The target is a bacterial orotidine 5'-phosphate decarboxylase.

Target sequence: MSALNNLQTAQQKNRSMICLGLDLDAKKMPSEYAGSIKGMFDFAHRIIDATSDLVCAYKPNLAFYEALGAEGLSLLRLIRDRIPEEVAVIMDGKRGDIGNTAQYYAESLFEKLRADWVTLSPYMGFDSLRPFLEYKEKGAFILCLTSNAGAKDFQLLDVGGKPLYTVVAERVAGWNKDQNCGLVVGATHPGQLRDIRTLAGDMPLLIPGVGAQGGSLEEAATLGTDNFQKTAVINVSRSVLYASNDKDFAQRARQELEKLNSTVTSLRAGRPQPQTQAQTTQPVTAPELPAAEQPPSPLGA

Starting minibinder sequence: SEQEEDNRTSFLLAEAALAVLARMFRDGDDDRADQNFMFRLVEKALADLRAAGDRDRYDAIKAMYDAARAQ

Folding the sequences together gives this model.
């Protein structure tokens, strides 16, 4: 069974396109959970127990576990064991290496950590991705366009009349021979999201940045799926995990996911937006990227 | 209760660690430091379950632990 089919099955079973980031931040979780491996495991399993019927996936970012040293990766393996097999696991490490080194990363993520999906940087090209893509029943989300201000430094550079991120999307679509590729696309640029959805064909999109980075849930859901005809995964983390710093944190996480899923269900059913009069609504222009510091001019303008 | 929830957490942690160990043994993964860490987690869970008087969970984990140690 392919990773894409399993992801779609989880979305149908749980009626959710939401992925919950398991970004265990010792500085944000309730203090009684932060000081030990048992405590962090306790926090995570209570979250999973309260939410596993409301998500299509979980996405641990490896940074939060690697920062704890070797025991942190062991913690991630323990948490992985608690995630129901029918819910996808996305190990978010943004790996980018080549040859034998990339092969070791693929073995670590897919075999030792038992990821269903990984995240990869495309910067080093196809031979950096190939060791991961050879796991044909697994998947890889390749970084395409991110929501941070630094996206402009590379991803938005003009390459023959089009932005570099569109070249990435086109290349990955061409490399997707085994239907095991997807793209990471930030939620903050709806026009660019629409364009990438078109270039991606049937590839799933992983969409971070809803809410926390200013992205609209409504736009991510409708544009990311091409009005629910294609696959997208919307990632949330801090707004759900840390909705409460009290003993009710797992119940509050559940409530936040119920709200998100209810909004998506309403959009899928075609519920009317707030009343729009017969007059033409103004076109929504894609928001400009956040202003970035301009590079220094060459000598004298 | 808080004690019942803590006992459940101890049980689930030990169960996960034993599952990781079982996969390591099956796959020939002989990272001794990682194996020892998993065993220490199970040993701590057994101590906590015994101290709490949760004999059913203790007995279940103890049987799996003894089998893993015999590997």
């Amino acid at each position: 069974m392919s990773a894409l089919n399993n992801l779609q099955t989880a979305q149908q079973k749980n009626r959710s396109m939401i992925c919950l980031g398991l970004d265990l931040d010792a500085k944000k979780m309730p203090s009684e959970y932060a000081g030990s491996i048992k405590g962090m495991f306790d926090f995570a399993h209570r979250i999973i127990d309260a939410t596993s019927d409301l998500v299509c996936a979980y996405k641990p970012n490896l940074a939060f576990y690697e920062a704890l040293g070797a025991e942190g990766l062991s913690l991630l393996r323990l948490i992985r064991d608690r995630i129901p097999e029918e819910v996808a696991v996305i190990m978010d490490g943004k790996r980018g290496d080549i040859g034998n080194t990339a092969q070791y990363y693929a073995e670590s993520l897919f075999e030792k950590l038992r990821a269903d999906w990984v995240t990869l940087s495309p910067y080093m090209g196809f031979d950096s991705l190939r060791p991961f893509l050879e796991y044909k029943e697994k998947g890889a989300f390749i970084l395409c366009l991110t929501s941070n201000a630094g996206a402009k430094d590379f991803q938005l550079l003009d390459v023959g009349g089009k932005p570099l991120y569109t070249v990435v999307a086109e290349r990955v679509a061409g490399w997707n021979k085994d239907q095991n590729c997807g793209l990471v696309v930030g939620a903050t640029h709806p026009g660019q999201l629409r364009d990438i959805r078109t270039l991606a064909g049937d590839m799933p999109l992983l969409i971070p940045g809803v809410g926390a980075q200013g992205g609209s849930l409504e736009e991510a859901a409708t544009l990311g799926t091409d009005n629910f005809q294609k696959t997208a995964v919307i990632n949330v983390s801090r707004s759900v995990l840390y909705a409460s710093n009290d003993k009710d944190f797992a119940q509050r996480a559940r409530q936040e996911l119920e709200k998100l899923n209810s909004t998506v269900t309403s959009l899928r059913a075609g519920r009317p937006q707030p009343q729009t009069q017969a007059q033409t609504t103004q076109p929504v222009t894609a928001p400009e990227l956040p202003a970035a510091e301009q590079p220094p001019s060459p000598l004298g303008a | 209760s808080e004690q019942e929830e803590d006992n459940r957490t101890s049980f689930l942690l030990a169960e996960a660690a034993l599952a990781v160990l079982a996969r390591m043994f099956r796959d020939g993964d002989d990272d001794r430091a990682d194996q020892n860490f998993m065993f220490r987690l199970v040993e701590k869970a057994l101590a906590d379950l015994r101290a709490a008087g949760d004999r059913d969970r203790y007995d279940a984990i103890k049987a799996m632990y003894d089998a893993a140690r015999a590997q």

Every structure and binding effect described here is a computational prediction rather than a measurement.

Against the starting design, the binder variant D29Q roughly ties on predicted affinity. The loop aspartate forms a salt bridge with target K112, whereas glutamine hydrogen-bonds to that lysine and rests against it. One interaction appears to stand in for the other, and the starting design remains the current lead.

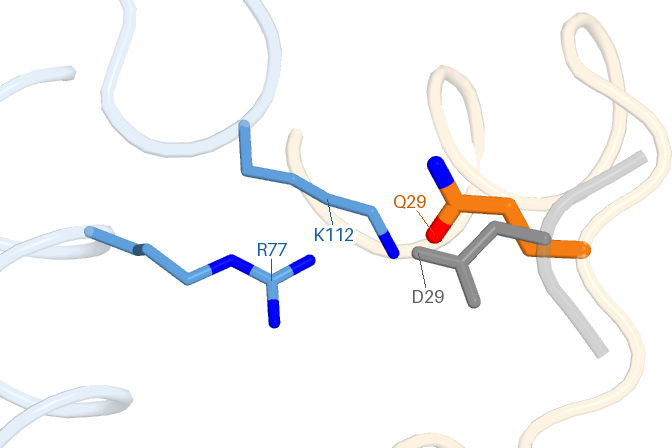
D29Q beside target R77 and K112, with the old side chain in gray, the new one in orange and target residues in blue. Throughout, dashed lines are the polar contacts of just the one model drawn; the text counts only contacts that most of the models share.

In the L13R/D29P candidate, the binder's predicted hold on the target is far weaker. In the current lead, L13 of helix 1 lies against target K38, F41 and L78, and D29 pairs with target K112. The candidate cannot be placed reliably, so its contacts are unknown. Arginine may be unwelcome on a nonpolar patch beside a lysine, and proline may distort the loop, but the effects cannot be separated.

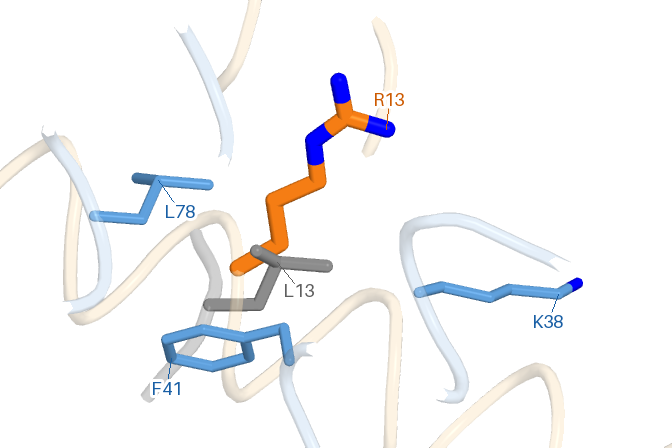
L13R with target K38, F41 and L78.

According to the structural model, A16L decreases binding to the target. This helix 1 alanine fits against target F41, L78 and D81. Leucine reaches target R82 but gives up L78, as does binder L13, and binder R8 loses its salt bridge to target D49. The larger side chain probably keeps the helix from seating closely.

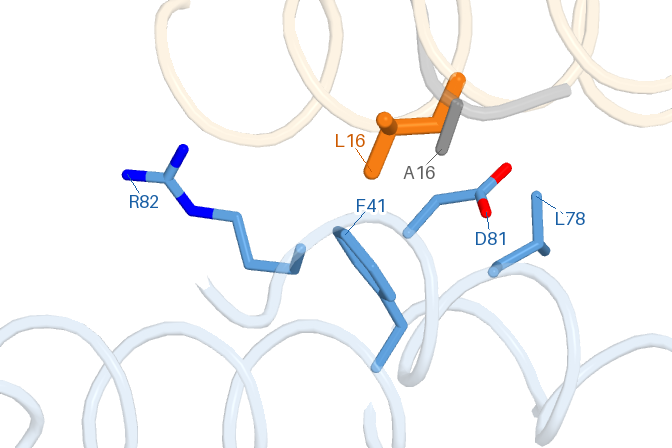
A16L among target F41, L78, D81 and R82.

Against the current lead, A17W loses on predicted affinity. Alanine at this helix 1 position only grazes target L78, while tryptophan presses on S74 and L78. The binder shifts, however: its E2, E5 and R8 lose their salt bridges to target K247, R46 and D49, respectively. R8 pairs with target D42 instead, but both E5 and R8 end up near like charges. The ring seems to gain local contact by displacing the helix.

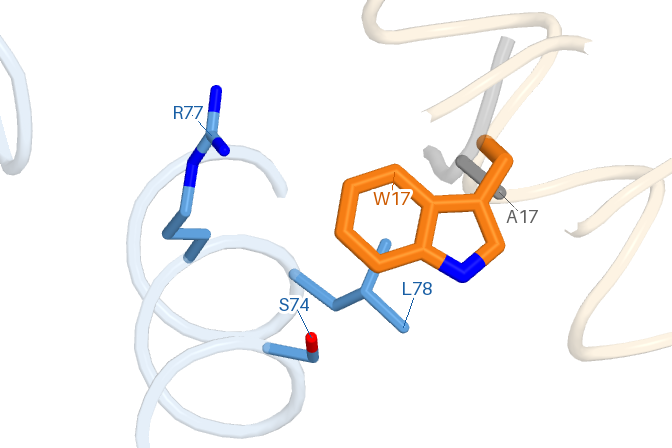
A17W with target S74, R77 and L78.

With D6T/S10F, the modelled hold on the target is much weaker. Both original helix 1 residues engage target K38, D6 through a salt bridge and S10 through a hydrogen bond. No dependable bound arrangement emerges for the candidate. Stripping the lysine of these polar partners is a plausible cause, though neither substitution can be blamed alone.

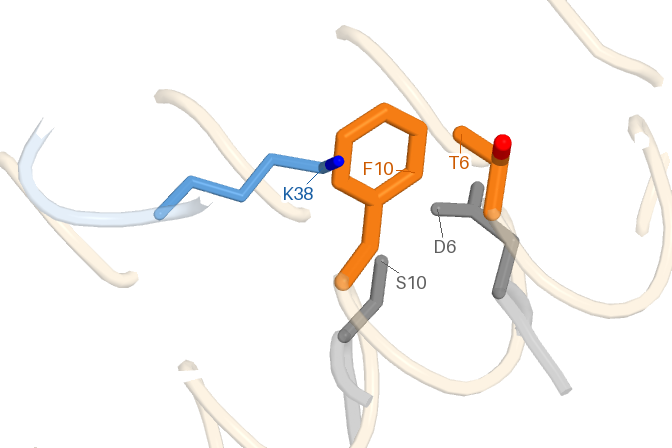
D6T/S10F near target K38.

The model indicates that D34L increases binding. Aspartate on helix 2 hydrogen-bonds to target S74 and forms a salt bridge with R77. Leucine trades these for packing against R77, and binder F37 loses touch with target I37. The nonpolar stem of the arginine may make a useful packing surface, and leucine costs less to remove from water than a carboxylate does. The D34L candidate becomes the current lead.

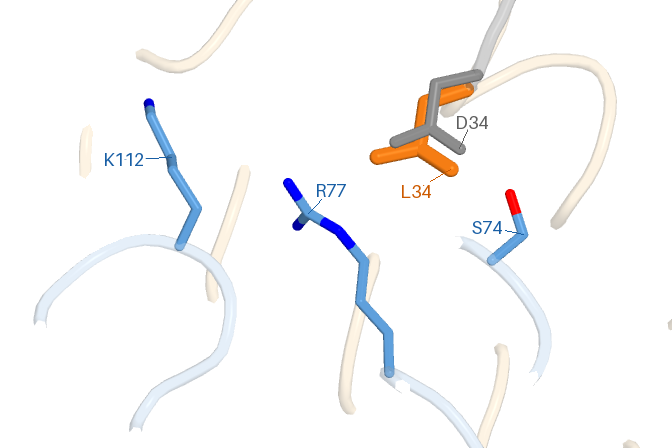
D34L with target S74, R77 and K112.

Compared with this lead, E15K/R23D loses heavily on predicted affinity. Both positions lie on helix 1. Residue 15 only brushes target D81, whether it is glutamate or lysine. R23 forms a salt bridge with target D81 and lies along target R114 despite their like charges, whereas the short aspartate keeps only a marginal contact with R114. The contacts point toward position 23, although the pair does not isolate it.

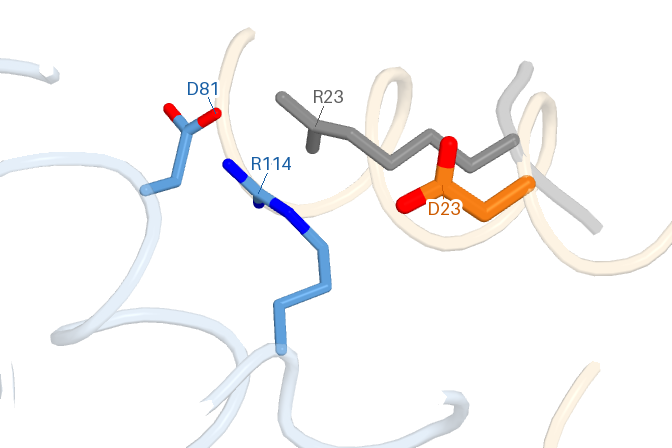
R23D beside target D81 and R114.

In the R23E candidate, the binder's computed grip is far weaker. Glutamate still packs against target R114 and gains salt bridges with R77 and R114, but it puts a negative charge beside target D81, the arginine's former partner. Binder T9 also loses its hydrogen bond to target H45. The new ion pairs apparently do not make up for turning attraction to D81 into repulsion.

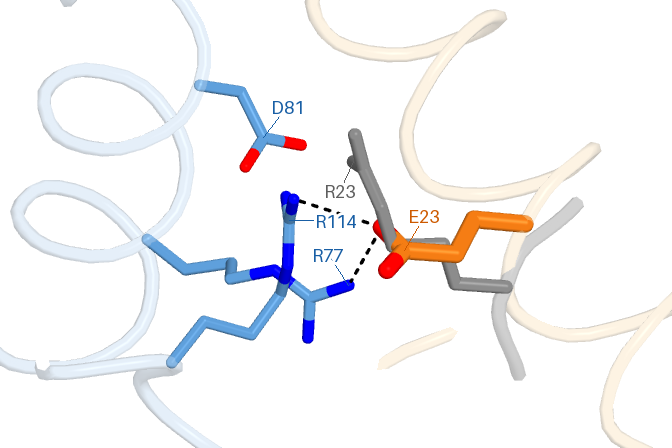
R23E with target R77, D81 and R114.

In the model, E2D/R23W greatly decreases binding. Residue 2, at the start of helix 1, hardly reaches target K247 in either form. Tryptophan at 23 preserves packing against target R114 but cannot form the salt bridge to D81. Binder D29 gains contact with target K112, while binder T9 loses its hydrogen bond to target H45 and binder L12 leaves target F41. Together with the other replacements of R23, this suggests that D81 needs a positive partner, though a contribution from E2D is not excluded.

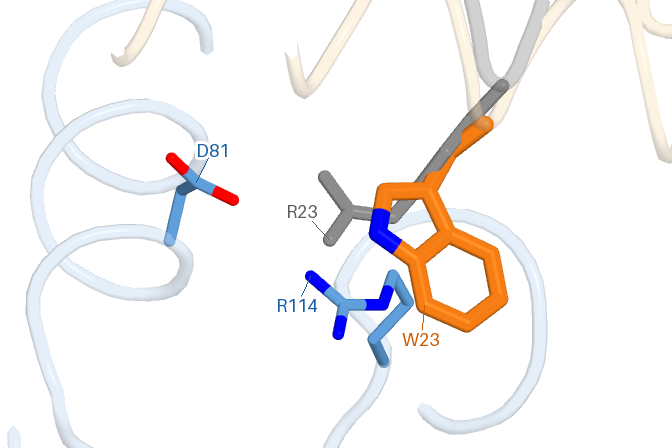
R23W near target D81 and R114.

Against the current lead, D6V/A17F falls far behind on predicted affinity. Valine removes the charge that pairs with target K38, and phenylalanine adds a ring where alanine just skims target L78. The complex is too uncertain to assign new contacts. The result is consistent with the earlier candidates that changed binder positions 6 and 17, and either substitution could be responsible.

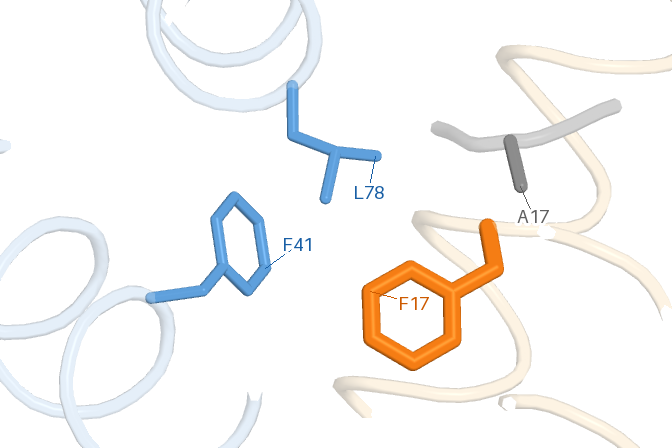
A17F with target F41 and L78.

In the A16N candidate, the expected hold on the target is much weaker. Asparagine retains contact with target F41 but no longer packs against L78 or D81. Along helix 1, binder R8, T9 and L13 lose their respective links to target D49, H45 and L78. New contacts from binder D29 to target R77 and from binder L34 to target S74 do not compensate. A polar amide probably fits poorly in this confined, partly nonpolar site.

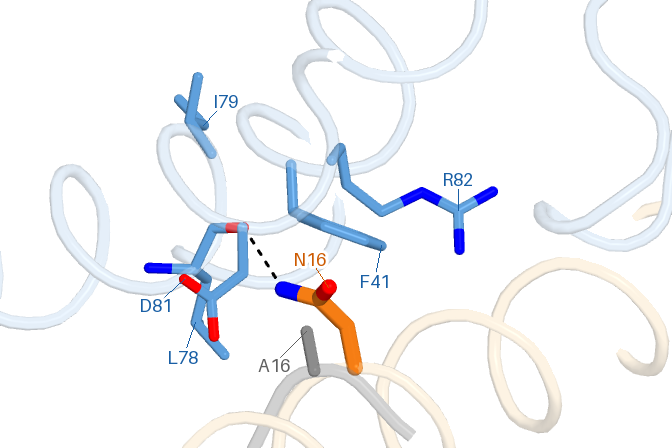
A16N among target F41, L78, I79, D81 and R82.

According to the structural model, A19R increases binding to the target. Alanine at this helix 1 position scarcely reaches target D81, whereas arginine lies against it and forms a salt bridge. That attraction appears to outweigh the nearby positive charge of target R82. A19R is carried forward with D34L in the current lead.

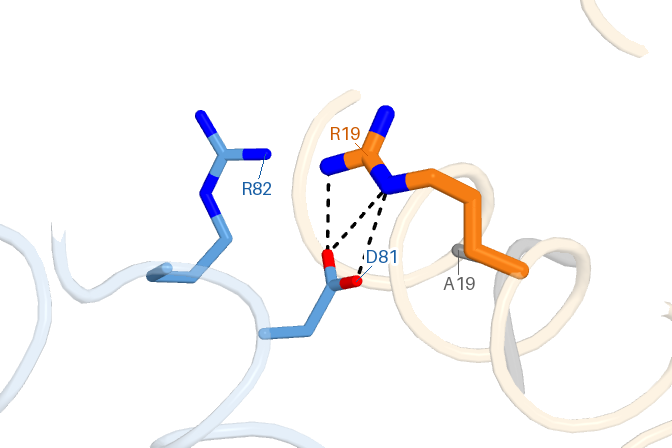
A19R beside target D81 and R82.

Relative to the updated lead, A16G loses on computed affinity. Without the alanine methyl group, packing against target F41 disappears and only glancing contact with L78 and D81 remains. Glycine likely leaves a gap and may also destabilize the helix, so a side chain here can apparently be too small as well as too large.

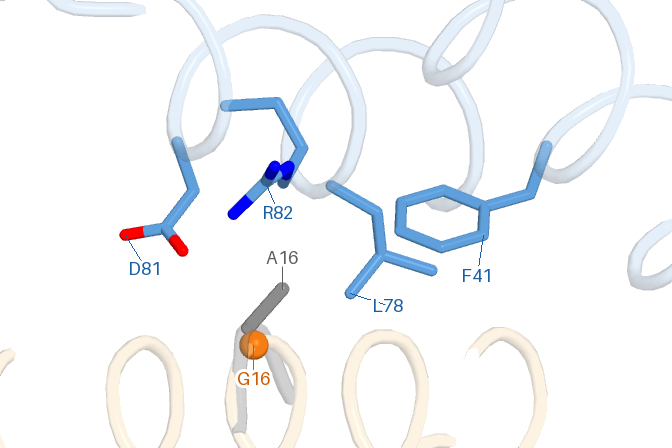
A16G with target F41, L78, D81 and R82.

With T9S/F37K, the binder's predicted hold is far weaker. Serine on helix 1 keeps the threonine's packing against target K38 and D42 and its hydrogen bond to D42, but loses H45 altogether. On helix 2, F37 rests against target I37, E71 and S74; lysine keeps S74 and forms a salt bridge with E71, but leaves I37. Binder L12 and L13 also separate from target F41 and L78, respectively, while binder V20 gains L78 and binder R8 switches from target D49 to D42. Reduced nonpolar packing may explain the decline, but the share of each substitution is unresolved.

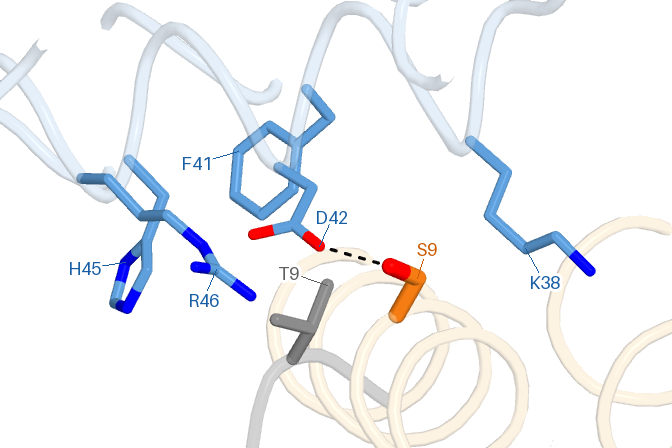
T9S with target K38, F41, D42, H45 and R46.

The model indicates that A16T/L34V increases binding. Threonine keeps the alanine's contacts with target F41, L78 and D81 and adds R82, while valine packs against target R77 as leucine does. Binder V20 gains target L78, and binder D29 gains a salt bridge to target R77 and packing against K112. In exchange, binder R8 and R23 lose their salt bridges to target D49 and D81, and binder T9 loses its hydrogen bond to target H45. Binder R19 still pairs with D81. The compact side chains may allow a closer fit, although neither can be credited alone. Both substitutions enter the current lead.

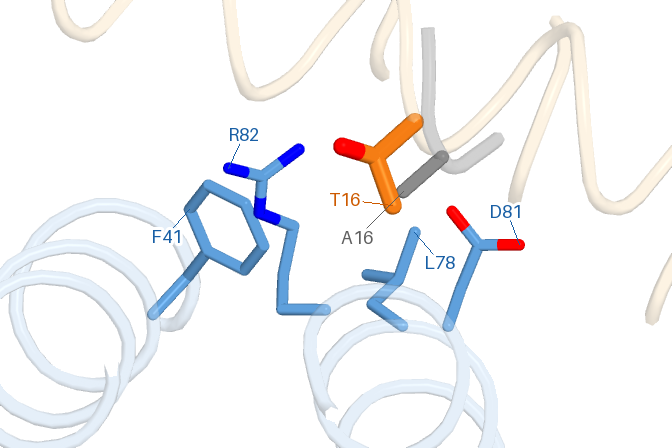
A16T among target F41, L78, D81 and R82.

Against the current lead, Y58R essentially ties on predicted affinity. Neither tyrosine nor arginine at this helix 3 position makes lasting contact with the target, which probably explains the lack of effect. The substitution is not retained.

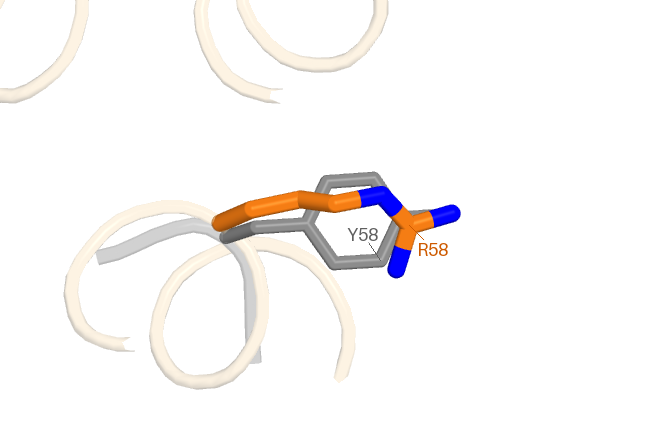
Y58R, with no target residue near enough to be drawn.

The best design overall carries A16T/A19R/D34V. It is predicted to bind far better than the starting design, and its interface is modelled with confidence.

Final minibinder sequence: SEQEEDNRTSFLLAETALRVLARMFRDGDDDRAVQNFMFRLVEKALADLRAAGDRDRYDAIKAMYDAARAQ

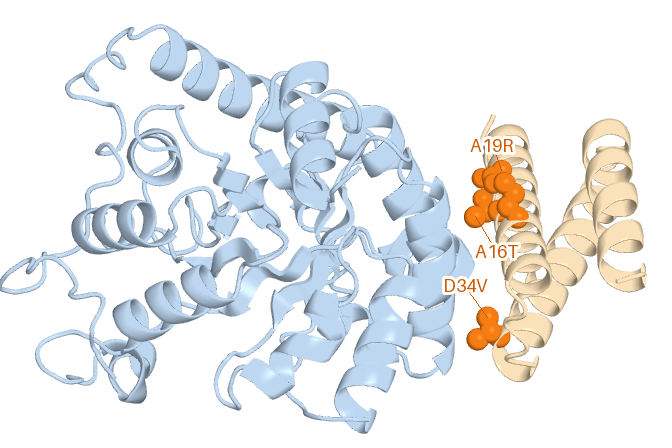
The whole final complex, with the target in pale blue, the binder in pale orange and the side chains that differ from the start as orange spheres.

The predictions favor a binder that seats helix 1 closely over target F41 and L78, using nonpolar side chains at positions 12, 13 and 20. Position 16 suits a compact residue: alanine, or threonine as tested alongside V34. Glycine, leucine and especially asparagine fare worse there. Position 17 seems best kept small, since both candidates with an aromatic ring at that site lose predicted affinity.

Around this core, the favored designs keep binder D6 and S10 as polar partners for target K38, and binder T9 as a hydrogen-bond partner for target D42. They also give target D81 a positive partner, supplied by R19 in the final design. Binder R23 is best retained, although its replacements are tested only without R19. On helix 2, the predictions prefer an aliphatic residue at position 34 against target R77, with binder F37 and M38 covering the surface around target S74. Loop position 29 accepts aspartate or glutamine, and position 58 accepts tyrosine or arginine. The changes to avoid are those that crowd helix 1, place an acid beside target D81, or exchange nonpolar packing for charge, even when they add a salt bridge.